# Reading the interface of a minibinder and aminoacyl-tRNA hydrolase

The target is a bacterial aminoacyl-tRNA hydrolase. Its site combines an exposed strand edge, neighboring loops and a largely nonpolar face of helices.

Target sequence: MRRLFIMRKDLHMSTGKLLAQVMHCAEAYWTSKIRKGNLYRTNDGQYMAQMTMPVEVYTDYVCGSFTKTVCEAKNKNQLLKAKAIADELGLVEDIDYGCIYDNCLTELEPEEDNGTTLTGIWFCPLDDEIAHKISKKYQLYK

The 63-residue binder pairs a short strand with that edge and lays its second helix across the face.

Starting binder: VEFTLDPKLSPEEKLAEIKRMLDDFKEKHFIETGGTGADADKEEAVEFALILAIDWEMQLLMN

The two are predicted to dock like this:
């Protein structure tokens, strides 16, 4: 079981920017689950957030190897093919995969009408066979 | 870039391995670049991001 990330290489992000975008992709699965889960107020005025996960995600990823694979996309269109493959496989956007958009406040130029740029796609922990159906279309990030 | 922890390690051993890798990575690569980023290998920046992401996941999920 592994997490897959696909990052745009054509944007020529600085090393610091690229690191930050990979981190946003890595976090988004877990933070999305936290936001959608039950929320409880503690006696000291903090919040306790509940999340759930498939049993195989717990046994084979969280108690396993934490395996992560980062692929590169040559452009926006190649990156969006991963979204199309994910949808065909029955993966649900914002649950099983998602897109990360940069706000273009530092180095990237806006590509979208809302002033953002698509930088990468993240996936939930997937069986290696399912992950390969997506990753076989891409090169490892070099 | 791909990164895997040994699944046979205990939770404590996994945390120790990640902390060791973070320390080794910072010493070797970020000292050489001096924080300019001009000569940094982007492949190595992605590797560092994966190690940071595992550390973050362990802190979130094991606490």
């Amino acid at each position: 079981m592994r997490r897959l990330f696909i990052m745009r290489k054509d944007l020529h992000m600085s090393t610091g920017k690229l690191l930050a975008q990979v981190m946003h992709c890595a976090e988004a699965y877990w933070t999305s689950k936290i936001r959608k889960g039950n929320l409880y107020r503690t006696n000291d005025g903090q919040y306790m957030a509940q999340m759930t996960m498939p049993v195989e995600v717990y046994t084979d990823y969280v108690c396993g190897s934490f395996t992560k694979t980062v692929c590169e996309a040559k452009n926006k269109n190649q990156l969006l093919k991963a979204k199309a493959i994910a949808d065909e496989l029955g993966l649900v956007e914002d649950i099983d995969y998602g897109c990360i958009y940069d706000n273009c406040l530092t180095e990237l130029e806006p590509e979208e009408d809302n002033g953002t740029t698509l930088t990468g796609i993240w996936f939930c922990p997937l069986d290696d066979e399912i992950a390969h159906k997506i990753s076989k279309k891409y090169q490892l990030y070099k | 870039v791909e990164f895997t922890l040994d699944p046979k390690l205990s939770p404590e051993e996994k945390l120790a391995e990640i902390k060791r890798m973070l320390d080794d990575f910072k010493e070797k690569h970020f000292i050489e670049t001096g924080g300019t980023g001009a000569d940094a290998d982007k492949e190595e920046a992605v590797e560092f991001a994966l190690i940071l992401a595992i550390d973050w996941e362990m802190q979130l999920l094991m606490n």

All structures and outcomes here come from computational predictions of the interface, and none is measured. Each step is compared with the parent sequence, the best design up to that point.

## The far end of the second helix

If the variant with L to I at position 61 were made, would it lose grip on the target? Yes, its grip is predicted to loosen. The binder's L61 rests against the target's W30 and V62, whereas isoleucine reaches only V62. Elsewhere, the target's T15 gains a backbone hydrogen bond from binder A40 and loses contact with binder A45. Isoleucine branches closer to the backbone than leucine, so shape probably matters here as well as greasiness.

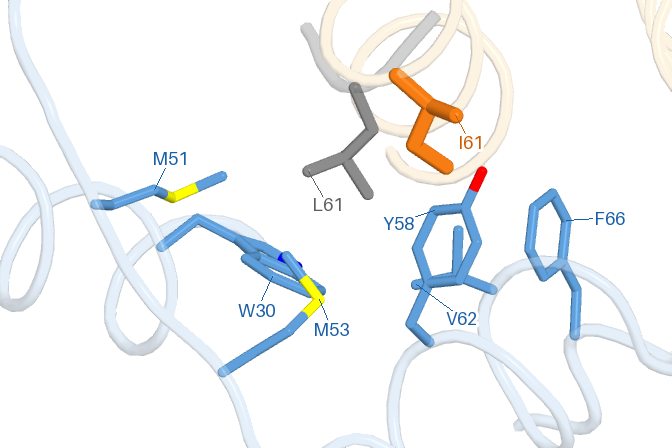
L to I at position 61 near target W30 and V62, with the old side chain gray, the new one orange and target residues blue. In every panel, a dashed line is a polar contact in that particular model; the description keeps to bonds found in a majority of the models.

Is binding lower or higher after E to D at position 57? Far lower, by prediction. The binder's E57 forms salt bridges with the target's R3 and K68, hydrogen-bonds to its W30 and Y61, and lies against its F66. The variant cannot be placed reliably. Aspartate keeps the charge but is one carbon shorter, which suggests that this polar cluster demands reach too.

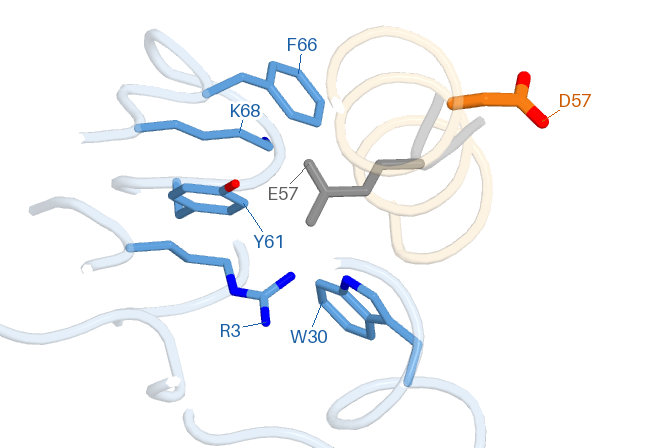
E to D at position 57, overlaid on the parent's pose, among target R3, W30, Y61 and K68.

## The strand, its loop and the middle of the helix

Do L to E at position 5 and K to I at position 14 compromise recognition? Yes, predicted recognition suffers badly. In the parent sequence, loop residue L5 packs against the target's S65 and F66, while K14, in the first helix, hydrogen-bonds to the target's backbone at C63 and G64. No dependable arrangement emerges for the variant. A charge beside an aromatic ring could be costly, as could a lost hydrogen-bond donor, and this step cannot separate them.

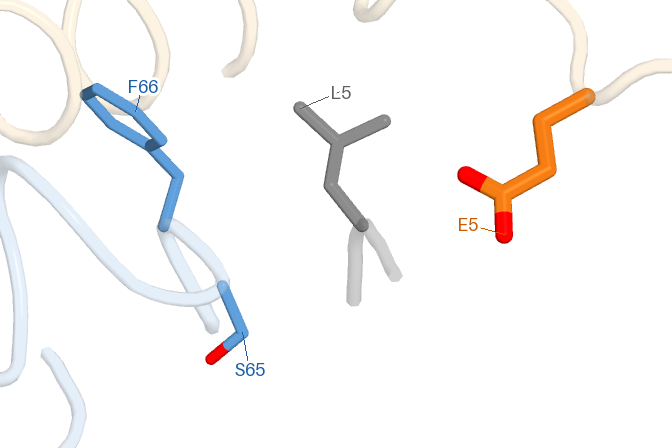
L to E at position 5, overlaid on the parent's pose, beside target S65 and F66.

Is A to L at position 49 worth making? Probably not; binding is predicted to fall steeply. The binder's A49 sits mid-helix against the target's L19 and V22. The leucine variant has no trustworthy pose, but a likely explanation is that the helices meet too closely here for so large a side chain.

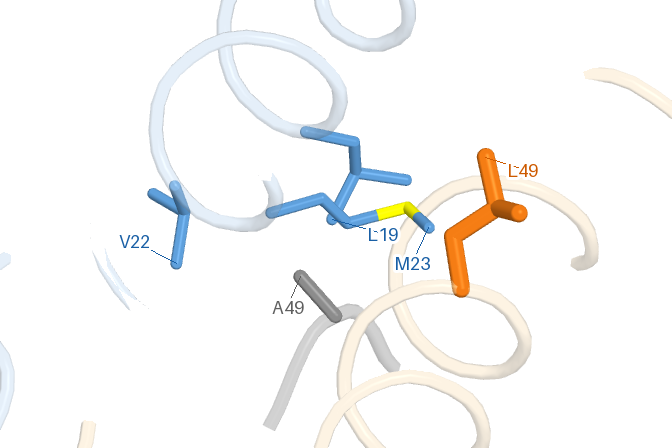
A to L at position 49, facing target L19, V22 and M23.

True or false: E to D at position 2, with E to M at position 57, would boost affinity? False; computed affinity drops sharply. On the binder's strand, E2 makes a salt bridge to the target's R2 and a hydrogen bond to its T69. Aspartate may fall short of these, and methionine cannot replace the salt bridges of binder E57. The variant's placement is uncertain, and neither edit can be blamed alone.

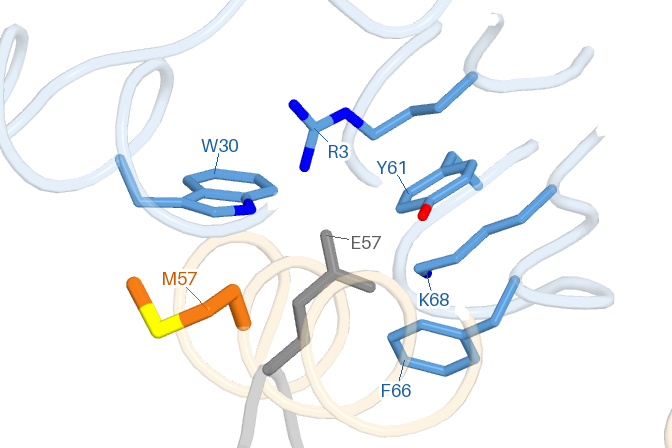
E to M at position 57, overlaid on the parent's pose, among target R3, W30, Y61 and K68.

## The loop between the helices

Does G to I at position 37 confer improved recognition? Yes, modelled recognition improves. The binder's G37 has no steady partner, while I37 makes a backbone hydrogen bond to the target's T15. Binder V1 and A53 also gain packing against target Y141 and M23, respectively. Since the new bond uses the backbone, isoleucine may help by restraining a flexible loop. This edit enters the parent sequence.

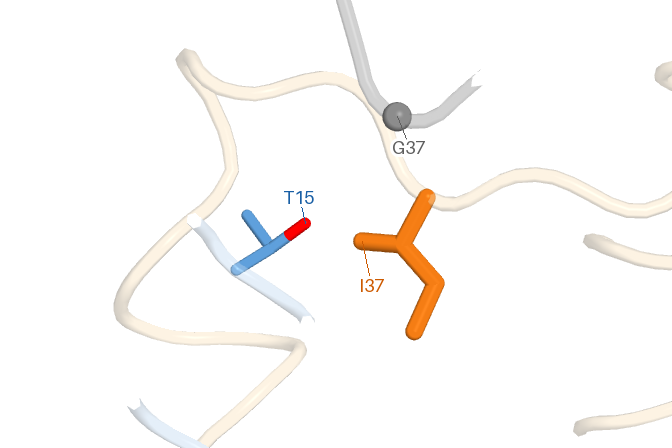
G to I at position 37 near target T15, with the old binder overlaid on the new pose.

## Around the target's edge strand

Would a variant with L to F at position 50 and I to L at position 54 lose grip? Yes, its grip is expected to loosen greatly. The binder's L50 nestles among the target's F5, K68 and V70, and its I54 meets target F66 and K68. The variant finds no convincing fit. An aromatic ring may crowd the first spot, though the edit at 54 could also contribute.

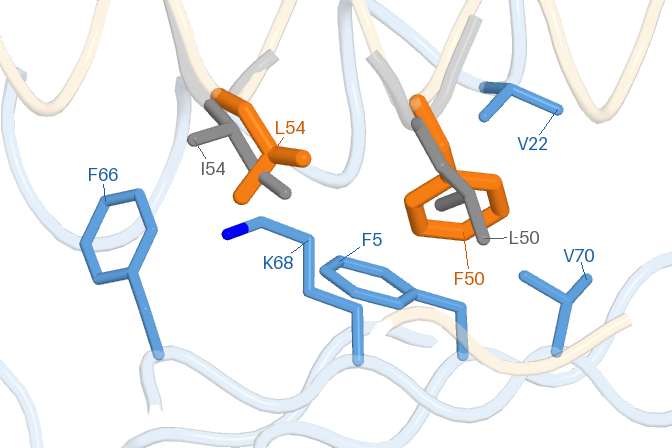
L to F at position 50 and I to L at position 54, near target F5, F66, K68 and V70.

Is binding lower or higher after P to L at position 7 and L to K at position 50? Much lower, the prediction says. The binder's P7 normally touches the target's G64 and S65, and the variant's contacts cannot be read with confidence. Lysine at 50 is a plausible culprit, bringing positive charge into nonpolar packing beside the target's K68, but it is not tested alone.

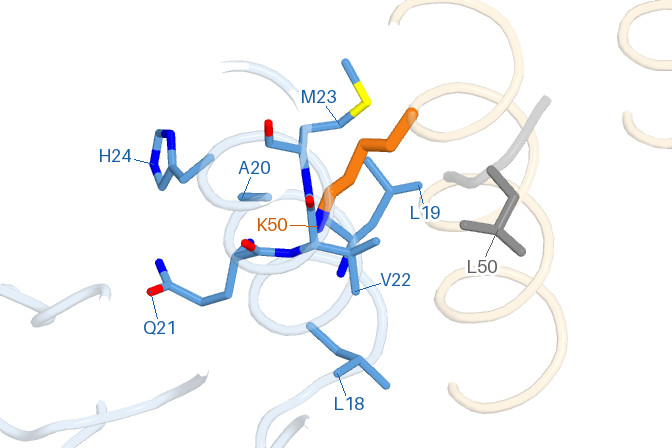
L to K at position 50, overlaid on the parent's pose, with target residues L18 through H24.

Does P to K at position 7 compromise recognition? No, predicted recognition is about the same. Lysine keeps the contact with the target's G64 and gives up the one with S65. Proline thus seems dispensable in this loop, which adds to the suspicion about position 50 in the previous step. The parent sequence keeps P7.

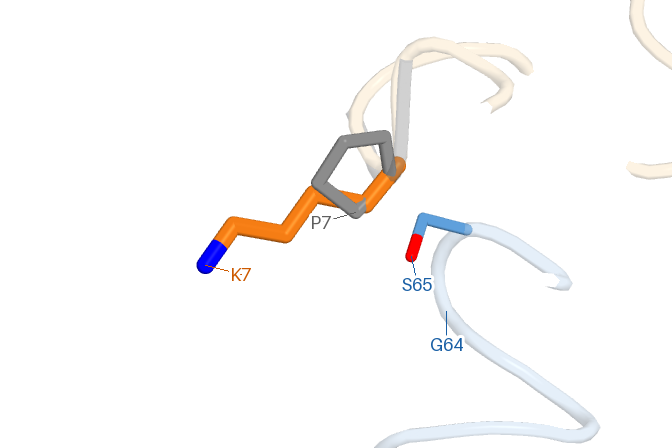
P to K at position 7, beside target G64 and S65.

What about F to Y at position 3: is it worthwhile? Not for binding; essentially no change is expected. Both residues pair with the target's K68 through a hydrogen bond between backbones, which an added ring hydroxyl would have little reason to disturb. The binder's F3 stays.

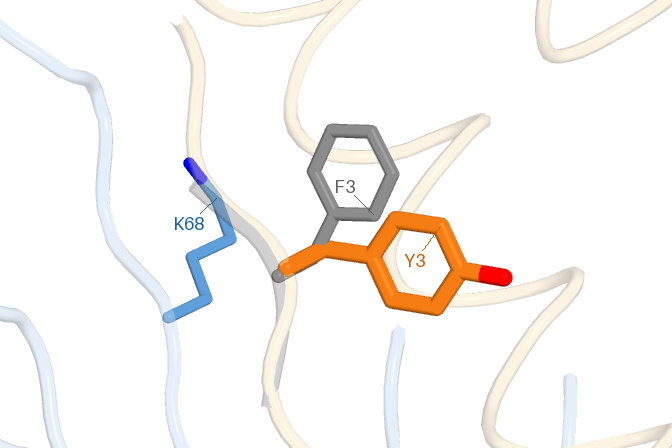
F to Y at position 3, beside target K68.

True or false: I to A at position 54 would boost affinity? True, predicted affinity goes up. Alanine keeps touching the target's F66 but lets go of its K68. Binder F3, K14 and I18 gain packing against target K68, C63 and F66, respectively, while binder L5 and P7 lose packing against target S65, and binder A53 against target K68. The smaller side chain may let the strand and first helix settle closer to the target. This edit is carried forward.

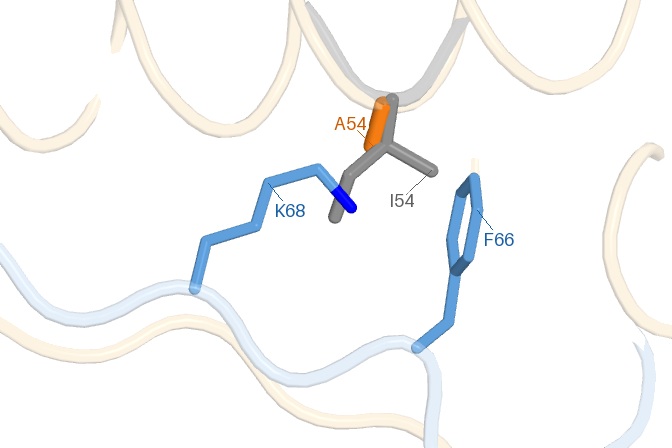
I to A at position 54, near target F66 and K68.

Does E to K at position 57 confer improved recognition? No, computed recognition becomes far worse. Lysine retains only the contact with the target's F66, losing glutamate's salt bridges and hydrogen bonds. The packing just gained by binder F3, K14 and I18 also disappears, although some contacts form elsewhere. Repulsion from the target's R3 and K68 is a likely cause. Together with the aspartate result, this argues that both charge and length matter.

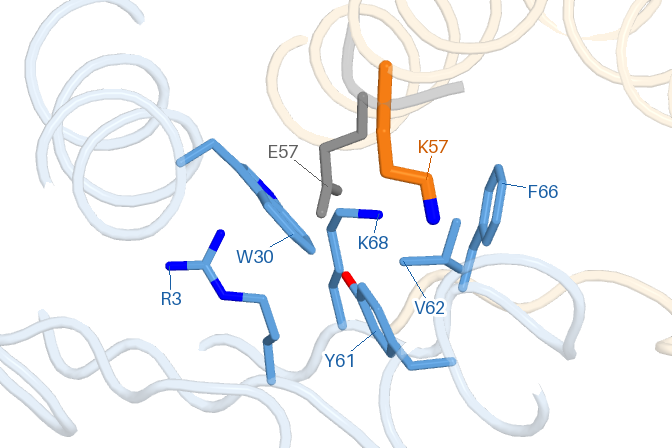
E to K at position 57, among target R3, W30, Y61, F66 and K68.

## The entrance to the second helix

If A to L at position 40 and D to T at position 41 were made together, would the binder lose grip? No, its grip is predicted to tighten. Both loop positions only graze the target's T15, before and after. Binder I37 and E57 even lose packing against target L19 and Y61, respectively, so the contacts do not explain the gain. Both edits join the parent sequence, with their separate effects unknown.

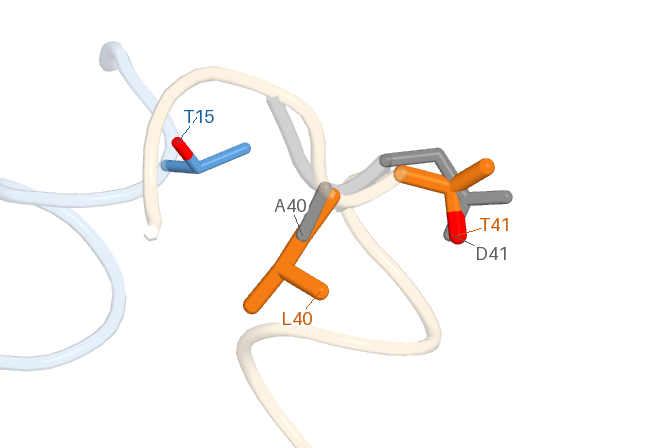
A to L at position 40 and D to T at position 41, near target T15.

Is binding lower or higher after V to I at position 1 and V to S at position 46? Lower, as modelled. The binder's I1 preserves the backbone bonds to the target's V70 and Y141, shifting its packing from Y141 to V70. The binder's V46 sits among target L18, V70 and Y141, whereas serine merely brushes Y141. Binder E57 regains packing against target Y61. The lost nonpolar contact at 46 seems the likelier cause, though the edits are not separated.

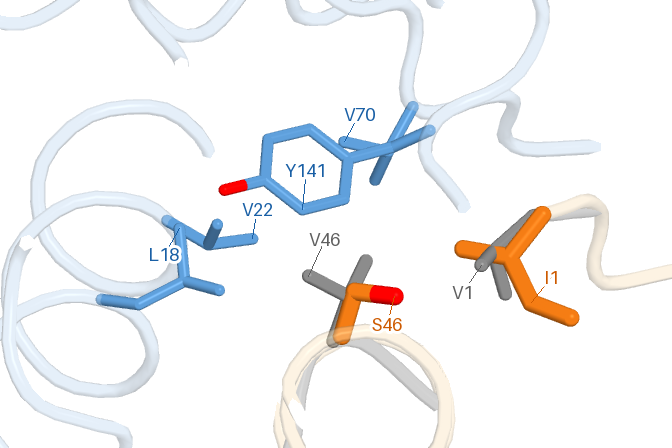
V to I at position 1 and V to S at position 46, near target L18, V70 and Y141.

Does V to W at position 46 compromise recognition? Yes, severely, according to the prediction. Tryptophan keeps valine's partners and adds the target's M7 and V22. Yet binder V1 loses its backbone bond and packing with target Y141, and binder I37 loses its bond to target T15. The large ring probably wedges these anchors away, at a cost that extra packing does not repay.

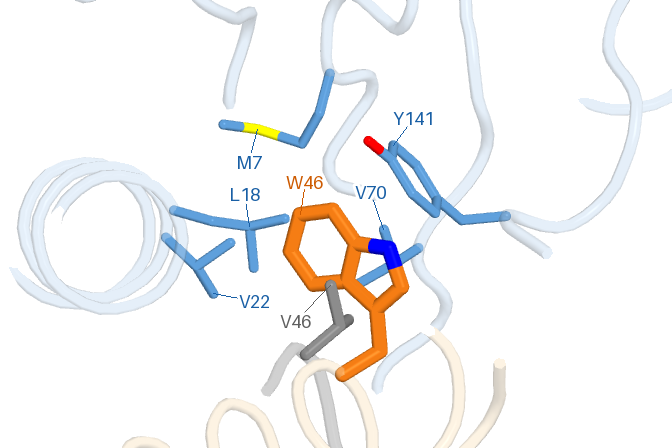
V to W at position 46, among target M7, L18, V22, V70 and Y141.

Is there anything to gain from K to S at position 42? Not for binding, which is expected to stay about level. The binder's K42 hydrogen-bonds to the backbone of the target's M13 and lies along its S14, T15 and L18, while serine hardly meets the target. Perhaps holding a flexible lysine still costs about what its contacts provide. The parent sequence keeps K42.

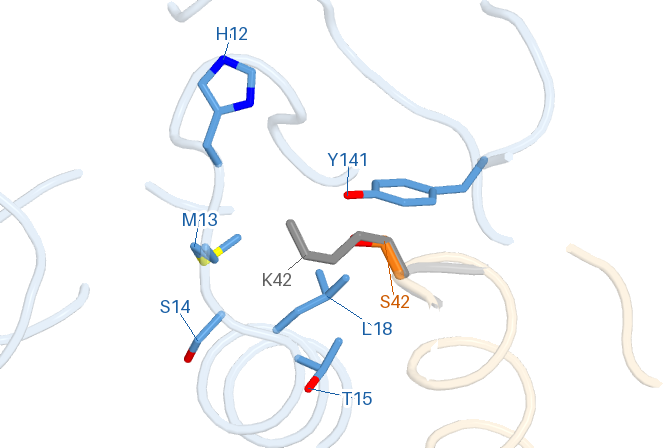
K to S at position 42, near target M13, S14, T15 and L18.

## The whole interface

The best design carries G to I at position 37, A to L at 40, D to T at 41 and I to A at 54. It is predicted to bind far better than the starting binder, and its interface is modelled with confidence.

Final binder: VEFTLDPKLSPEEKLAEIKRMLDDFKEKHFIETGGTIADLTKEEAVEFALILAADWEMQLLMN

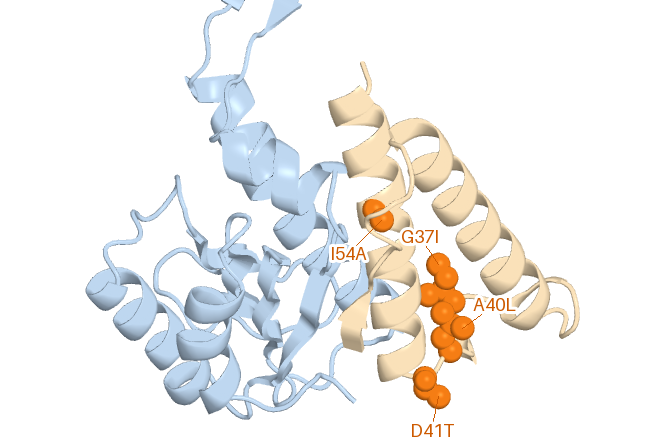
The final complex, with the target pale blue, the binder pale orange and side chains that differ from the start as orange spheres.

So what does this target want from a binder? The predictions favor glutamate at position 57, with the charge and reach to meet the target's R3, K68, W30 and Y61. Along the same helix, they favor nonpolar side chains of fitting size: valine at 46, alanine at 49 and 54, leucine at 61 and, on evidence from paired edits only, leucine at 50.

The favored designs also keep backbone pairing through binder positions 1, 3 and 5, and benefit from isoleucine at 37 and from leucine and threonine together at 40 and 41. Positions 3, 7 and 42 tolerate the single edits tried. The predictions argue against shortening the acid or reversing its charge at 57, adding bulk at 46 or 49 and, more tentatively, putting serine at 46 or a charge at 5 or 50.